The starting design is a 66-residue minibinder of three helices, set against an M15 family metallopeptidase from Hyphomicrobiales.

Target: MTDLSTAMRAMIDQKFVASQRYKDQQHRANIEGAHADILEFGKRLVTRMRKQGVPLFILNCVRGEAAQEEYYRTGMSRAKYGQSAHNFGMAVDIIHGRKAYDLDRKSWDLLGHIGKEISVQAGIPITWGGDFISLWDPAHWELKEWRKMSQGLKPFP

Starting binder: MSKKFKEDLKELVEIYYGKLGPEIPDEVFDEIIEKALKSGPETQEEFYKRAKKEVEKFRKKDEEEE

Modelled complex:
């Protein structure tokens, strides 16, 4: 309990939550055509944490061919185009608007816990990147069955 | 470099840079991004950490020129 309270306090930034930069961050990611469930999940997580004074935002959502190929070529994604949930609008990357990735492990674990609670409450099955075995990716959230759901769909251009 | 990819990387640099002062020109942001990418990051988080290092190098150089 004390660790969870400390993890939350480490992420609070009330002044930044009120800032114009944080307001701009709320509209940054390309969400055009994204799956309604991942958008609802992302909105709930961001909103819940913002009400606690934690300025989360969606860094990435929809990622098309040109972007995905550059992520793959540079090594910043292990997925080729068509092999990422982002290519079907079924994933979001969510980070802190002031700290970016500079959260301690307890803070990331708290966000993972809260996101899983939201998944149950909203009835939206989710996989959290902090549970990935081969590459720890705690900002990443995707629809649990995105591979099955994307069968027969064309990835975003 | 695609526009979307570059914009994603710039956002990460701007988060850190904004903490330190917004006076660095866009061409310096481009240099920081390019140097951070050349170092071979394997995740966006690694890119962010390497970009922070490049920002600190720029700040040190800028202080010496003032």
């Amino acid at each position: 309990m004390t660790d969870l309270s400390t993890a939350m306090r480490a992420m609070i930034d009330q002044k930044f939550v009120a800032s114009q930069r944080y307001k701009d961050q709320q509209h940054r990611a390309n969400i055009e055509g994204a799956h309604a469930d991942i958008l609802e999940f992302g909105k709930r997580l961001v909103t819940r944490m913002r009400k606690q004074g934690v300025p989360l935002f969606i860094l990435n959502c929809v990622r098309g061919e040109a972007a995905q190929e550059e992520y793959y070529r540079t090594g910043m994604s292990r997925a080729k185009y068509g092999q990422s949930a982002h290519n079907f609008g079924m994933a979001v990357d969510i980070i802190h608007g002031r700290k970016a990735y500079d959260l301690d492990r307890k803070s990331w674990d708290l966000l993972g816990h809260i996101g899983k609670e939201i998944s149950v409450q909203a009835g939206i099955p989710i996989t959290w990147g902090g549970d990935f075995i081969s590459l720890w990716d705690p900002a990443h959230w995707e629809l649990k069955e995105w591979r099955k759901m994307s069968q027969g769909l064309k990835p975003f251009p | 470099m695609s526009k979307k990819f570059k914009e994603d990387l710039k956002e990460l640099v701007e988060i850190y840079y904004g903490k330190l002062g917004p006076e660095i020109p866009d061409e310096v942001f481009d240099e920081i991004i390019e140097k951070a990418l050349k170092s071979g990051p394997e995740t966006q988080e690694e890119f962010y950490k390497r970009a922070k290092k490049e920002v600190e190098k720029f700040r040190k150089k800028d202080e010496e020129e003032e």

Helices 1 and 3 supply most of the interface. Binder Phe5 lies against target Glu70, Tyr71, Thr74 and Met76, while binder Ile15 and Tyr48 reach the target loop around Ala100. All structures and binding outcomes here come from computation, not measurement. Each mutant is compared with the parent, the best design so far. Edited residues are always the binder's, and the partners they touch are the target's.

## Mutant 1

Q: True or false: p.Lys4Arg, p.Leu12Ser and p.Lys52Arg would together cost predicted binding. Lys4 touches Ala67, Leu12 meets Leu59, and Lys52 forms a salt bridge with Asp102.

A: True, predicted binding falls sharply, and no reliable pose emerges. Serine may give up a useful hydrophobic contact, but no edit is isolated.

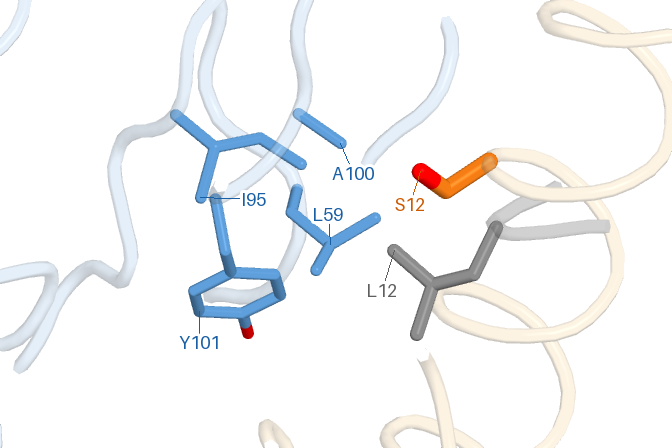
Close-up of p.Leu12Ser on the parent's pose near target Leu59 and Tyr101, with the old side chain gray, the new one orange and target residues blue. The close-ups each come from a single predicted structure, whose polar contacts are dashed; the text follows the consensus of the predictions, so the two can differ.

## Mutant 2

Q: Characterise the predicted outcome of p.Glu11Trp with p.Gln44Trp. Glu11 pairs with Arg28 and touches Leu59; Gln44 hydrogen-bonds to Asn60, Tyr71 and Asp93.

A: Predicted binding is greatly impaired, with no dependable placement. Tryptophan is bulky and probably cannot reproduce glutamine's polar network.

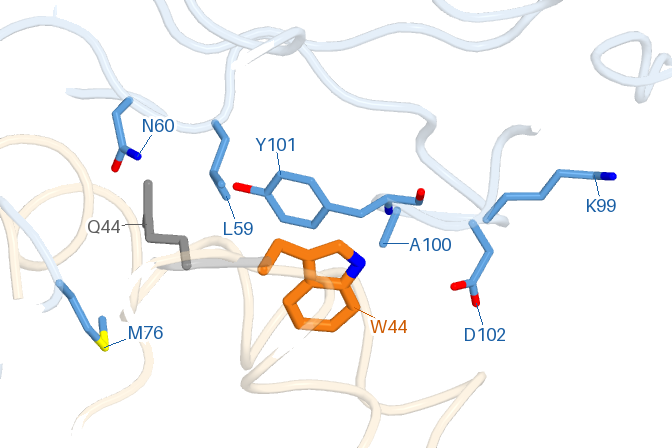
p.Gln44Trp on the parent's pose, near target Asn60, Met76 and Tyr101.

## Mutant 3

Q: What's the predicted outcome of p.Lys4Leu, p.Ile15Tyr and p.Lys19Phe? Lys4 touches Ala67, Ile15 nestles against Phe57, Arg98 and Ala100, and Lys19 meets Arg98.

A: A large predicted reduction, leaving the pose uncertain. Tyrosine may overfill the isoleucine's site, though the other edits could contribute.

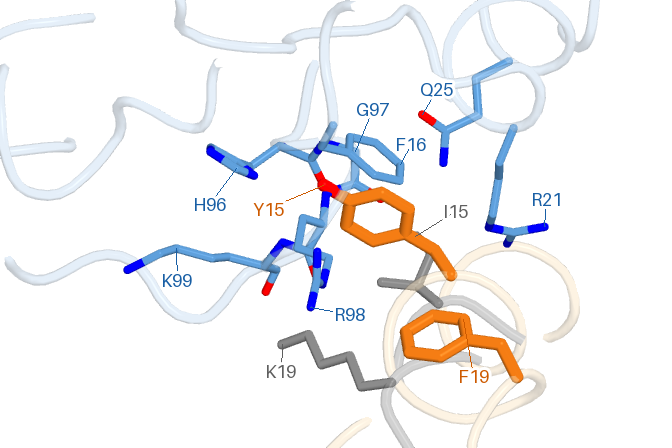
p.Ile15Tyr and p.Lys19Phe on the parent's pose, near target Arg21 and Arg98.

## Mutant 4

Q: Is p.Gln44Glu with p.Phe47Asn deleterious to predicted binding? Gln44 bonds to Asn60, Tyr71 and Asp93, and Phe47 rests on Met76.

A: Yes, severely so in the model, which finds no convincing pose. Glutamate may repel target Asp93, while asparagine removes a hydrophobic partner for Met76.

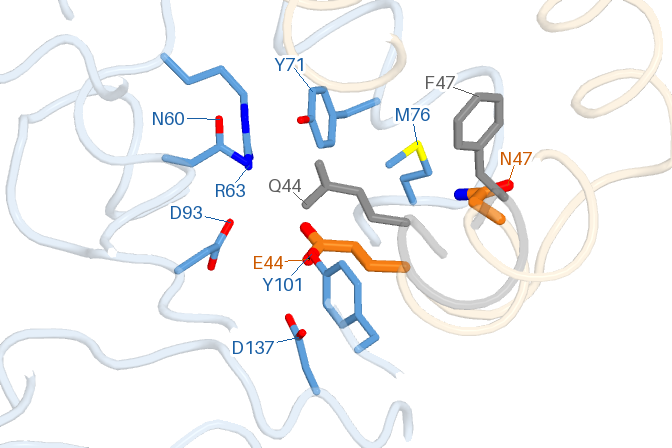
p.Gln44Glu and p.Phe47Asn with target Tyr71, Met76 and Asp93.

## Mutant 5

Q: Should I prioritize p.Lys4Trp, p.Glu11Asp and p.Glu14Ile when choosing binders to make? Lys4 touches Ala67, Glu11 contacts Arg28 and Leu59, and Glu14 grazes Arg21.

A: No, deprioritize this mutant; predicted binding plunges. Without a trustworthy pose, contacts cannot show which edit is responsible.

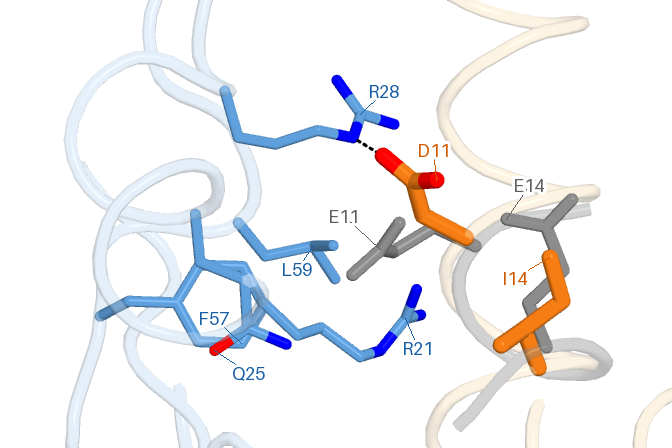
p.Glu11Asp and p.Glu14Ile with target Arg21, Arg28 and Leu59.

## Mutant 6

Q: Tell me whether p.Ile15Glu, p.Glu45Asp and p.Lys52Phe gain or lose predicted affinity. Ile15 contacts Phe57, Arg98 and Ala100, Glu45 touches Tyr101, and Lys52 pairs with Asp102.

A: The mutant loses much predicted affinity and has no settled pose. A charge in Ile15's largely nonpolar site and the missing salt bridge are both plausible causes.

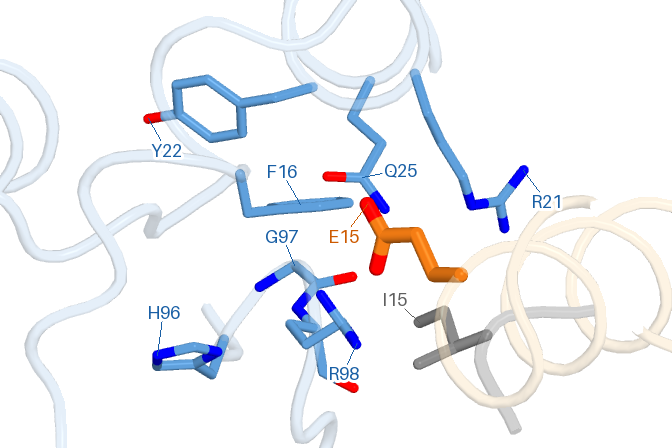
p.Ile15Glu on the parent's pose, near target Arg21, Gly97 and Arg98.

## Mutant 7

Q: True or false: p.Gln44Arg, replacing the hydrogen-bond partner of Asn60, Tyr71 and Asp93, would cost predicted binding.

A: True, predicted binding drops. Arg44 instead reaches Met76, Tyr101 and Asp137, and binder Pro41, Thr43 and Glu45 lose contacts. Its salt bridge to Asp137 apparently cannot replace glutamine's network.

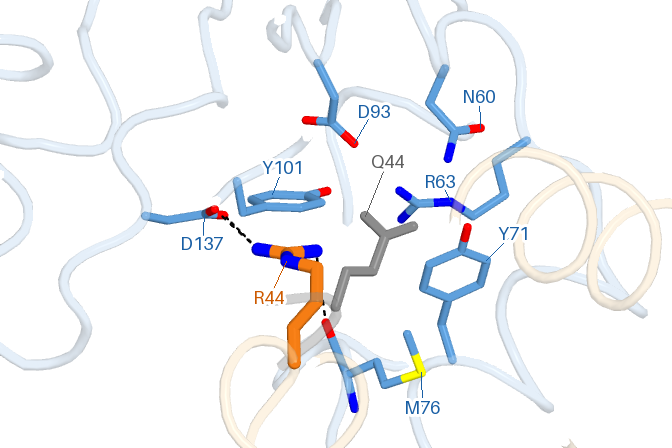
p.Gln44Arg with target Asn60, Tyr71, Asp93 and Asp137.

## Mutant 8

Q: Characterise the predicted outcome of p.Glu11Arg. Glu11 forms a salt bridge with Arg28 and touches Leu59.

A: Predicted binding is essentially unchanged, and the parent stays. Arg11 lies along target Arg28 and bonds to its backbone, perhaps offsetting the like charges. The original salt bridge seems dispensable.

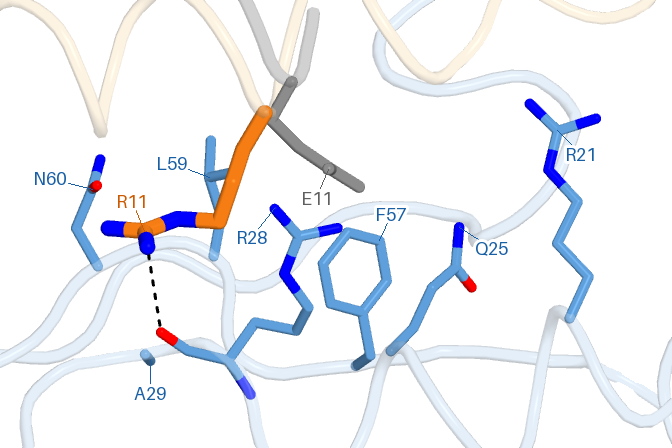
p.Glu11Arg with target Arg28, Phe57 and Leu59.

## Mutant 9

Q: What's the predicted outcome of p.Thr43Asn? Thr43, in the loop before helix 3, touches Leu135.

A: A predicted improvement, and this becomes the parent. Asn43 only brushes Gly75, Met76 and Leu135, while binder Gln44 gains contact with Met76. The benefit may be indirect, through how helix 3 begins.

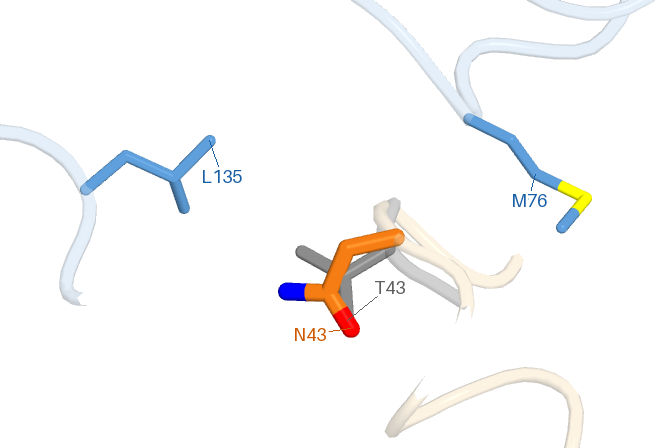
p.Thr43Asn with target Met76 and Leu135.

## Mutant 10

Q: Is p.Glu11Val with p.Glu42Lys deleterious to predicted binding? Glu11 contacts Arg28 and Leu59; Glu42 skims Gly75, Met76 and Arg78.

A: No, the pair is predicted to be advantageous and is carried forward. Val11 fits against Arg28, Leu59 and now Phe57, and binder Glu7 takes over the salt bridge to Arg28. Lys42 remains peripheral. Better hydrophobic packing is a plausible reason, though neither edit is tested alone.

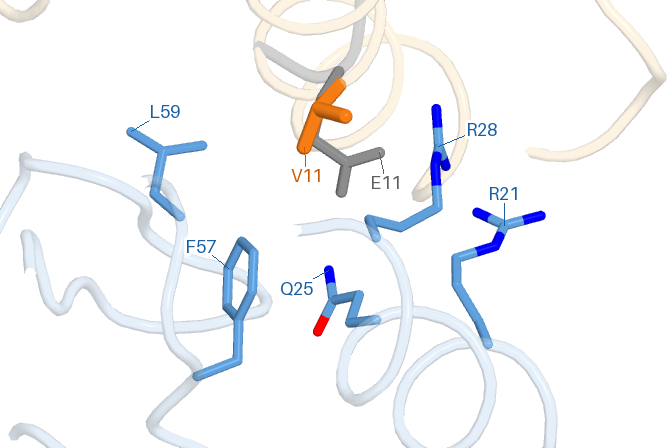
p.Glu11Val with target Arg28, Phe57 and Leu59.

## Mutant 11

Q: Should I prioritize p.Asp8Glu with p.Phe47Asn? Asp8 hydrogen-bonds to Asn60 and Tyr71, and Phe47 rests on Met76.

A: No; predicted binding falls steeply, and no credible pose remains. Mutant 4 shares p.Phe47Asn, casting suspicion on it, but the longer glutamate may also fit poorly.

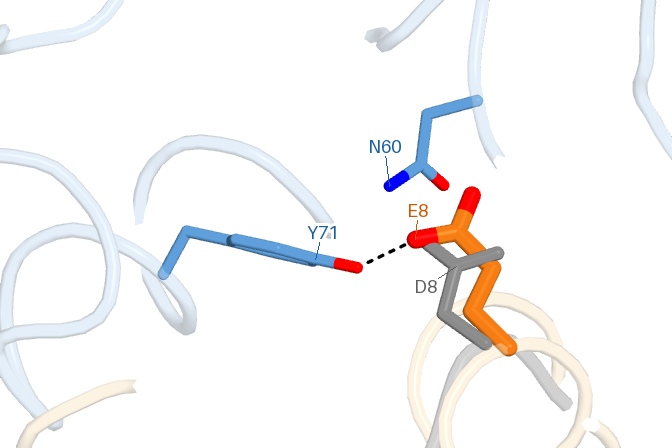
p.Asp8Glu with target Asn60 and Tyr71.

## Mutant 12

Q: Tell me whether p.Gly18Ala with p.Tyr48Ile gains or loses predicted affinity. Gly18 grazes Arg21, and Tyr48 covers Ala100 and Tyr101.

A: It loses a great deal of predicted affinity. Ala18 still grazes Arg21, but Ile48 keeps only Tyr101. Binder Tyr16 gains contacts, while the bond from Gln44 to target Asn60 disappears. Losing the ring may unsettle helix 3, though alanine could also strain its loop.

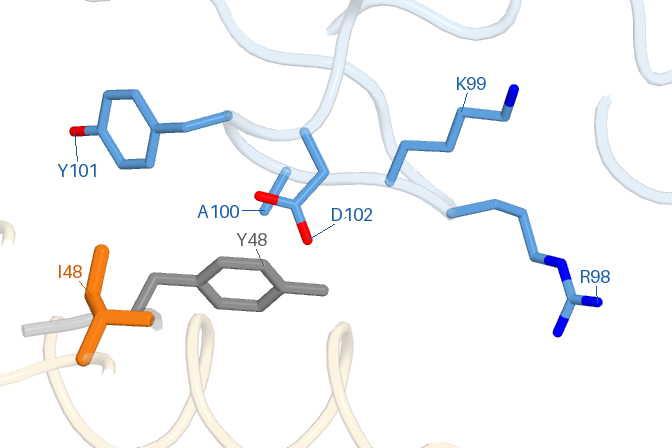
p.Tyr48Ile with target Ala100, Tyr101 and Asp102.

## Mutant 13

Q: True or false: p.Tyr48Phe would cost predicted binding. Tyr48 lies against Ala100 and Tyr101.

A: True, predicted binding declines. Phe48 keeps the same partners, so the contacts do not explain it. The hydroxyl, which bonded to target Asp102 in the starting design, may still matter.

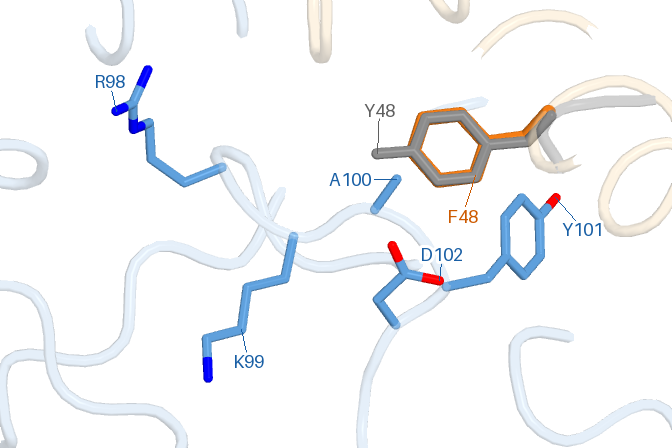
p.Tyr48Phe with target Ala100, Tyr101 and Asp102.

## Mutant 14

Q: Characterise the predicted outcome of p.Leu37Tyr, p.Pro41Gln and p.Lys52Ala. Leu37 brushes Met76, Pro41 sits against it, and Lys52 pairs with Asp102.

A: Predicted binding is badly impaired, and the binder shifts. Tyr37 meets Gly75, Gln41 skims Arg78, and Ala52 has no lasting partner. Losing contacts at both Met76 and Asp102 may let the binder slide.

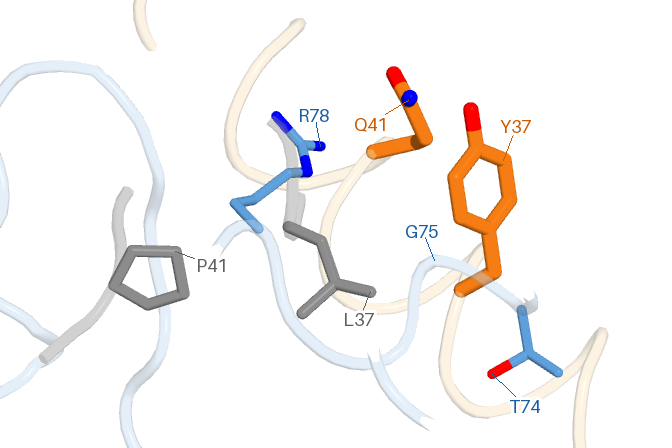
p.Pro41Gln and p.Leu37Tyr near target Thr74, Gly75 and Arg78, with the parent laid onto the new pose.

## Mutant 15

Q: What's the predicted outcome of p.Asp8Gln, p.Glu45Asp and p.Phe47Leu? Asp8 bonds to Asn60 and Tyr71, Glu45 touches Tyr101, and Phe47 meets Met76.

A: A large predicted reduction. Gln8 keeps those bonds and Leu47 still meets Met76, but Asp45 scarcely reaches Tyr101. Binder Phe5, Pro41 and Gln44 lose their links to Thr74, Met76 and Asn60 respectively, suggesting that changed side-chain lengths disturb the surrounding fit.

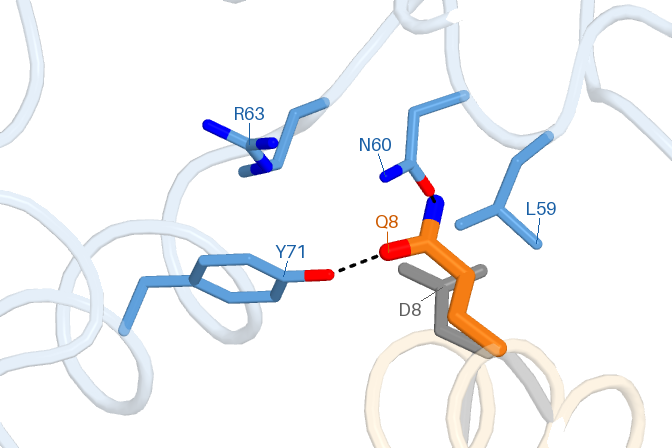
p.Asp8Gln with target Asn60 and Tyr71.

## Mutant 16

Q: Is the combination of p.Ser2Asp, p.Lys4Gln and p.Asp8Asn deleterious to predicted binding? Ser2 contacts Ala66 and Glu70, Lys4 grazes Asn30 and Ala67, and Asp8 bonds to Asn60 and Tyr71.

A: No, it is advantageous in the prediction and becomes the parent. Asp2 adds a hydrogen bond to the backbone of Ala67, Gln4 bonds to the backbone of Val62 and Gly64, and Asn8 retains the Tyr71 bond. These backbone bonds may secure the start of helix 1, although no single edit can be credited.

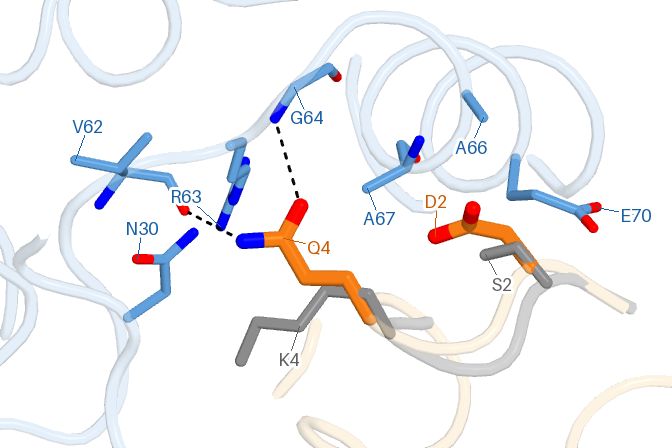
p.Ser2Asp and p.Lys4Gln with target Val62, Gly64, Ala67 and Glu70.

## Mutant 17

Q: Should I prioritize p.Gly18Ala, p.Lys19Glu and p.Glu45Val? Gly18 and Lys19 lightly touch Arg21, and Glu45 lies against Tyr101.

A: No, deprioritize them; predicted binding falls. Ala18 presses on Arg21, Glu19 meets Arg98, and Val45 keeps Tyr101. These contacts offer no clear explanation.

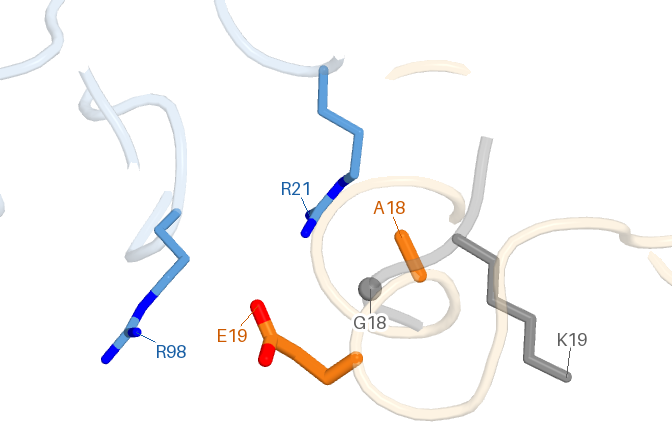
p.Lys19Glu and p.Gly18Ala near target Arg21 and Arg98, with the parent laid onto the new pose.

## Mutant 18

Q: Tell me whether p.Lys19Glu alone gains or loses predicted affinity. Lys19 only brushes Arg21.

A: Neither; predicted affinity is about the same, and the parent stays. Glu19 forms a salt bridge with Arg98, perhaps too exposed to add much. The decline in mutant 17 therefore probably involves p.Gly18Ala, p.Glu45Val or both.

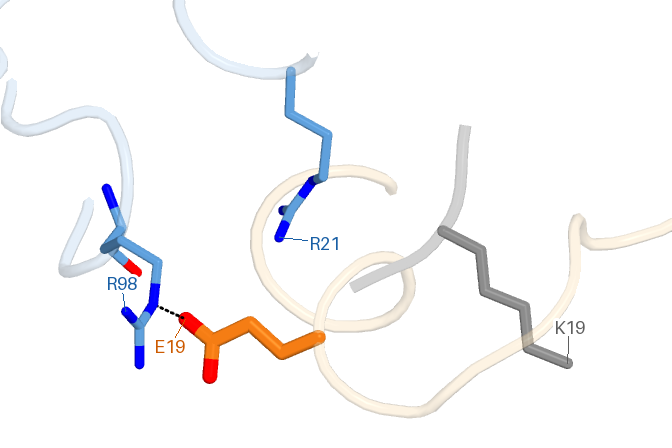
p.Lys19Glu near target Arg21 and Arg98, with the parent laid onto the new pose.

## What this target wants

The best design is mutant 16, carrying p.Ser2Asp, p.Lys4Gln, p.Asp8Asn, p.Glu11Val, p.Glu42Lys and p.Thr43Asn. It is predicted to bind far better than the start, with a confidently modelled interface.

Final binder: MDKQFKENLKVLVEIYYGKLGPEIPDEVFDEIIEKALKSGPKNQEEFYKRAKKEVEKFRKKDEEEE

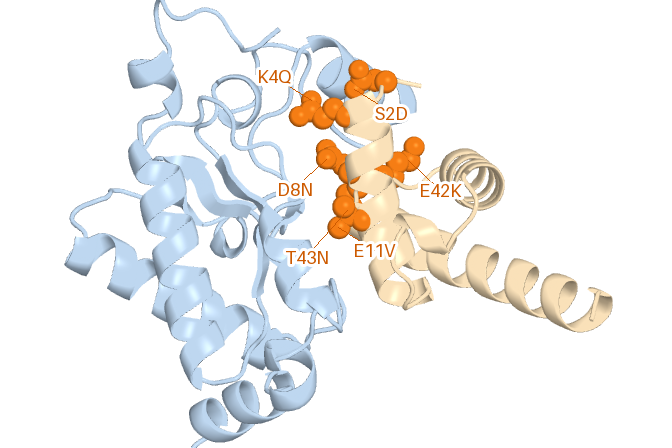
The final complex, with the target pale blue, the binder pale orange and side chains that differ from the start as orange spheres.

Along helix 1 and the loop before it, the predictions favor polar Asp2 and Gln4 for bonding to the target's backbone, and short Asn8 for target Tyr71. Binder Phe5 supplies a ring against target Tyr71 and Met76, and compact hydrophobic Val11, Leu12 and Ile15 cover target Phe57, Leu59 and Ala100.

In helix 3, they favor Gln44 for target Asn60, Tyr71 and Asp93, and Tyr48, hydroxyl included, against target Ala100 and Tyr101, with Asn43 just before the helix. Evidence for binder Pro41 and Phe47 at Met76, and Lys52 at Asp102, comes only from combined edits.

The predictions argue against arginine at binder position 44 and phenylalanine at 48. More tentatively, they disfavor longer side chains at 8, polar ones at 12 or 47, and bulky or charged ones at 15. A new salt bridge is not enough in itself: the one from position 19 brings no predicted gain, and the one from position 44 accompanies a predicted loss.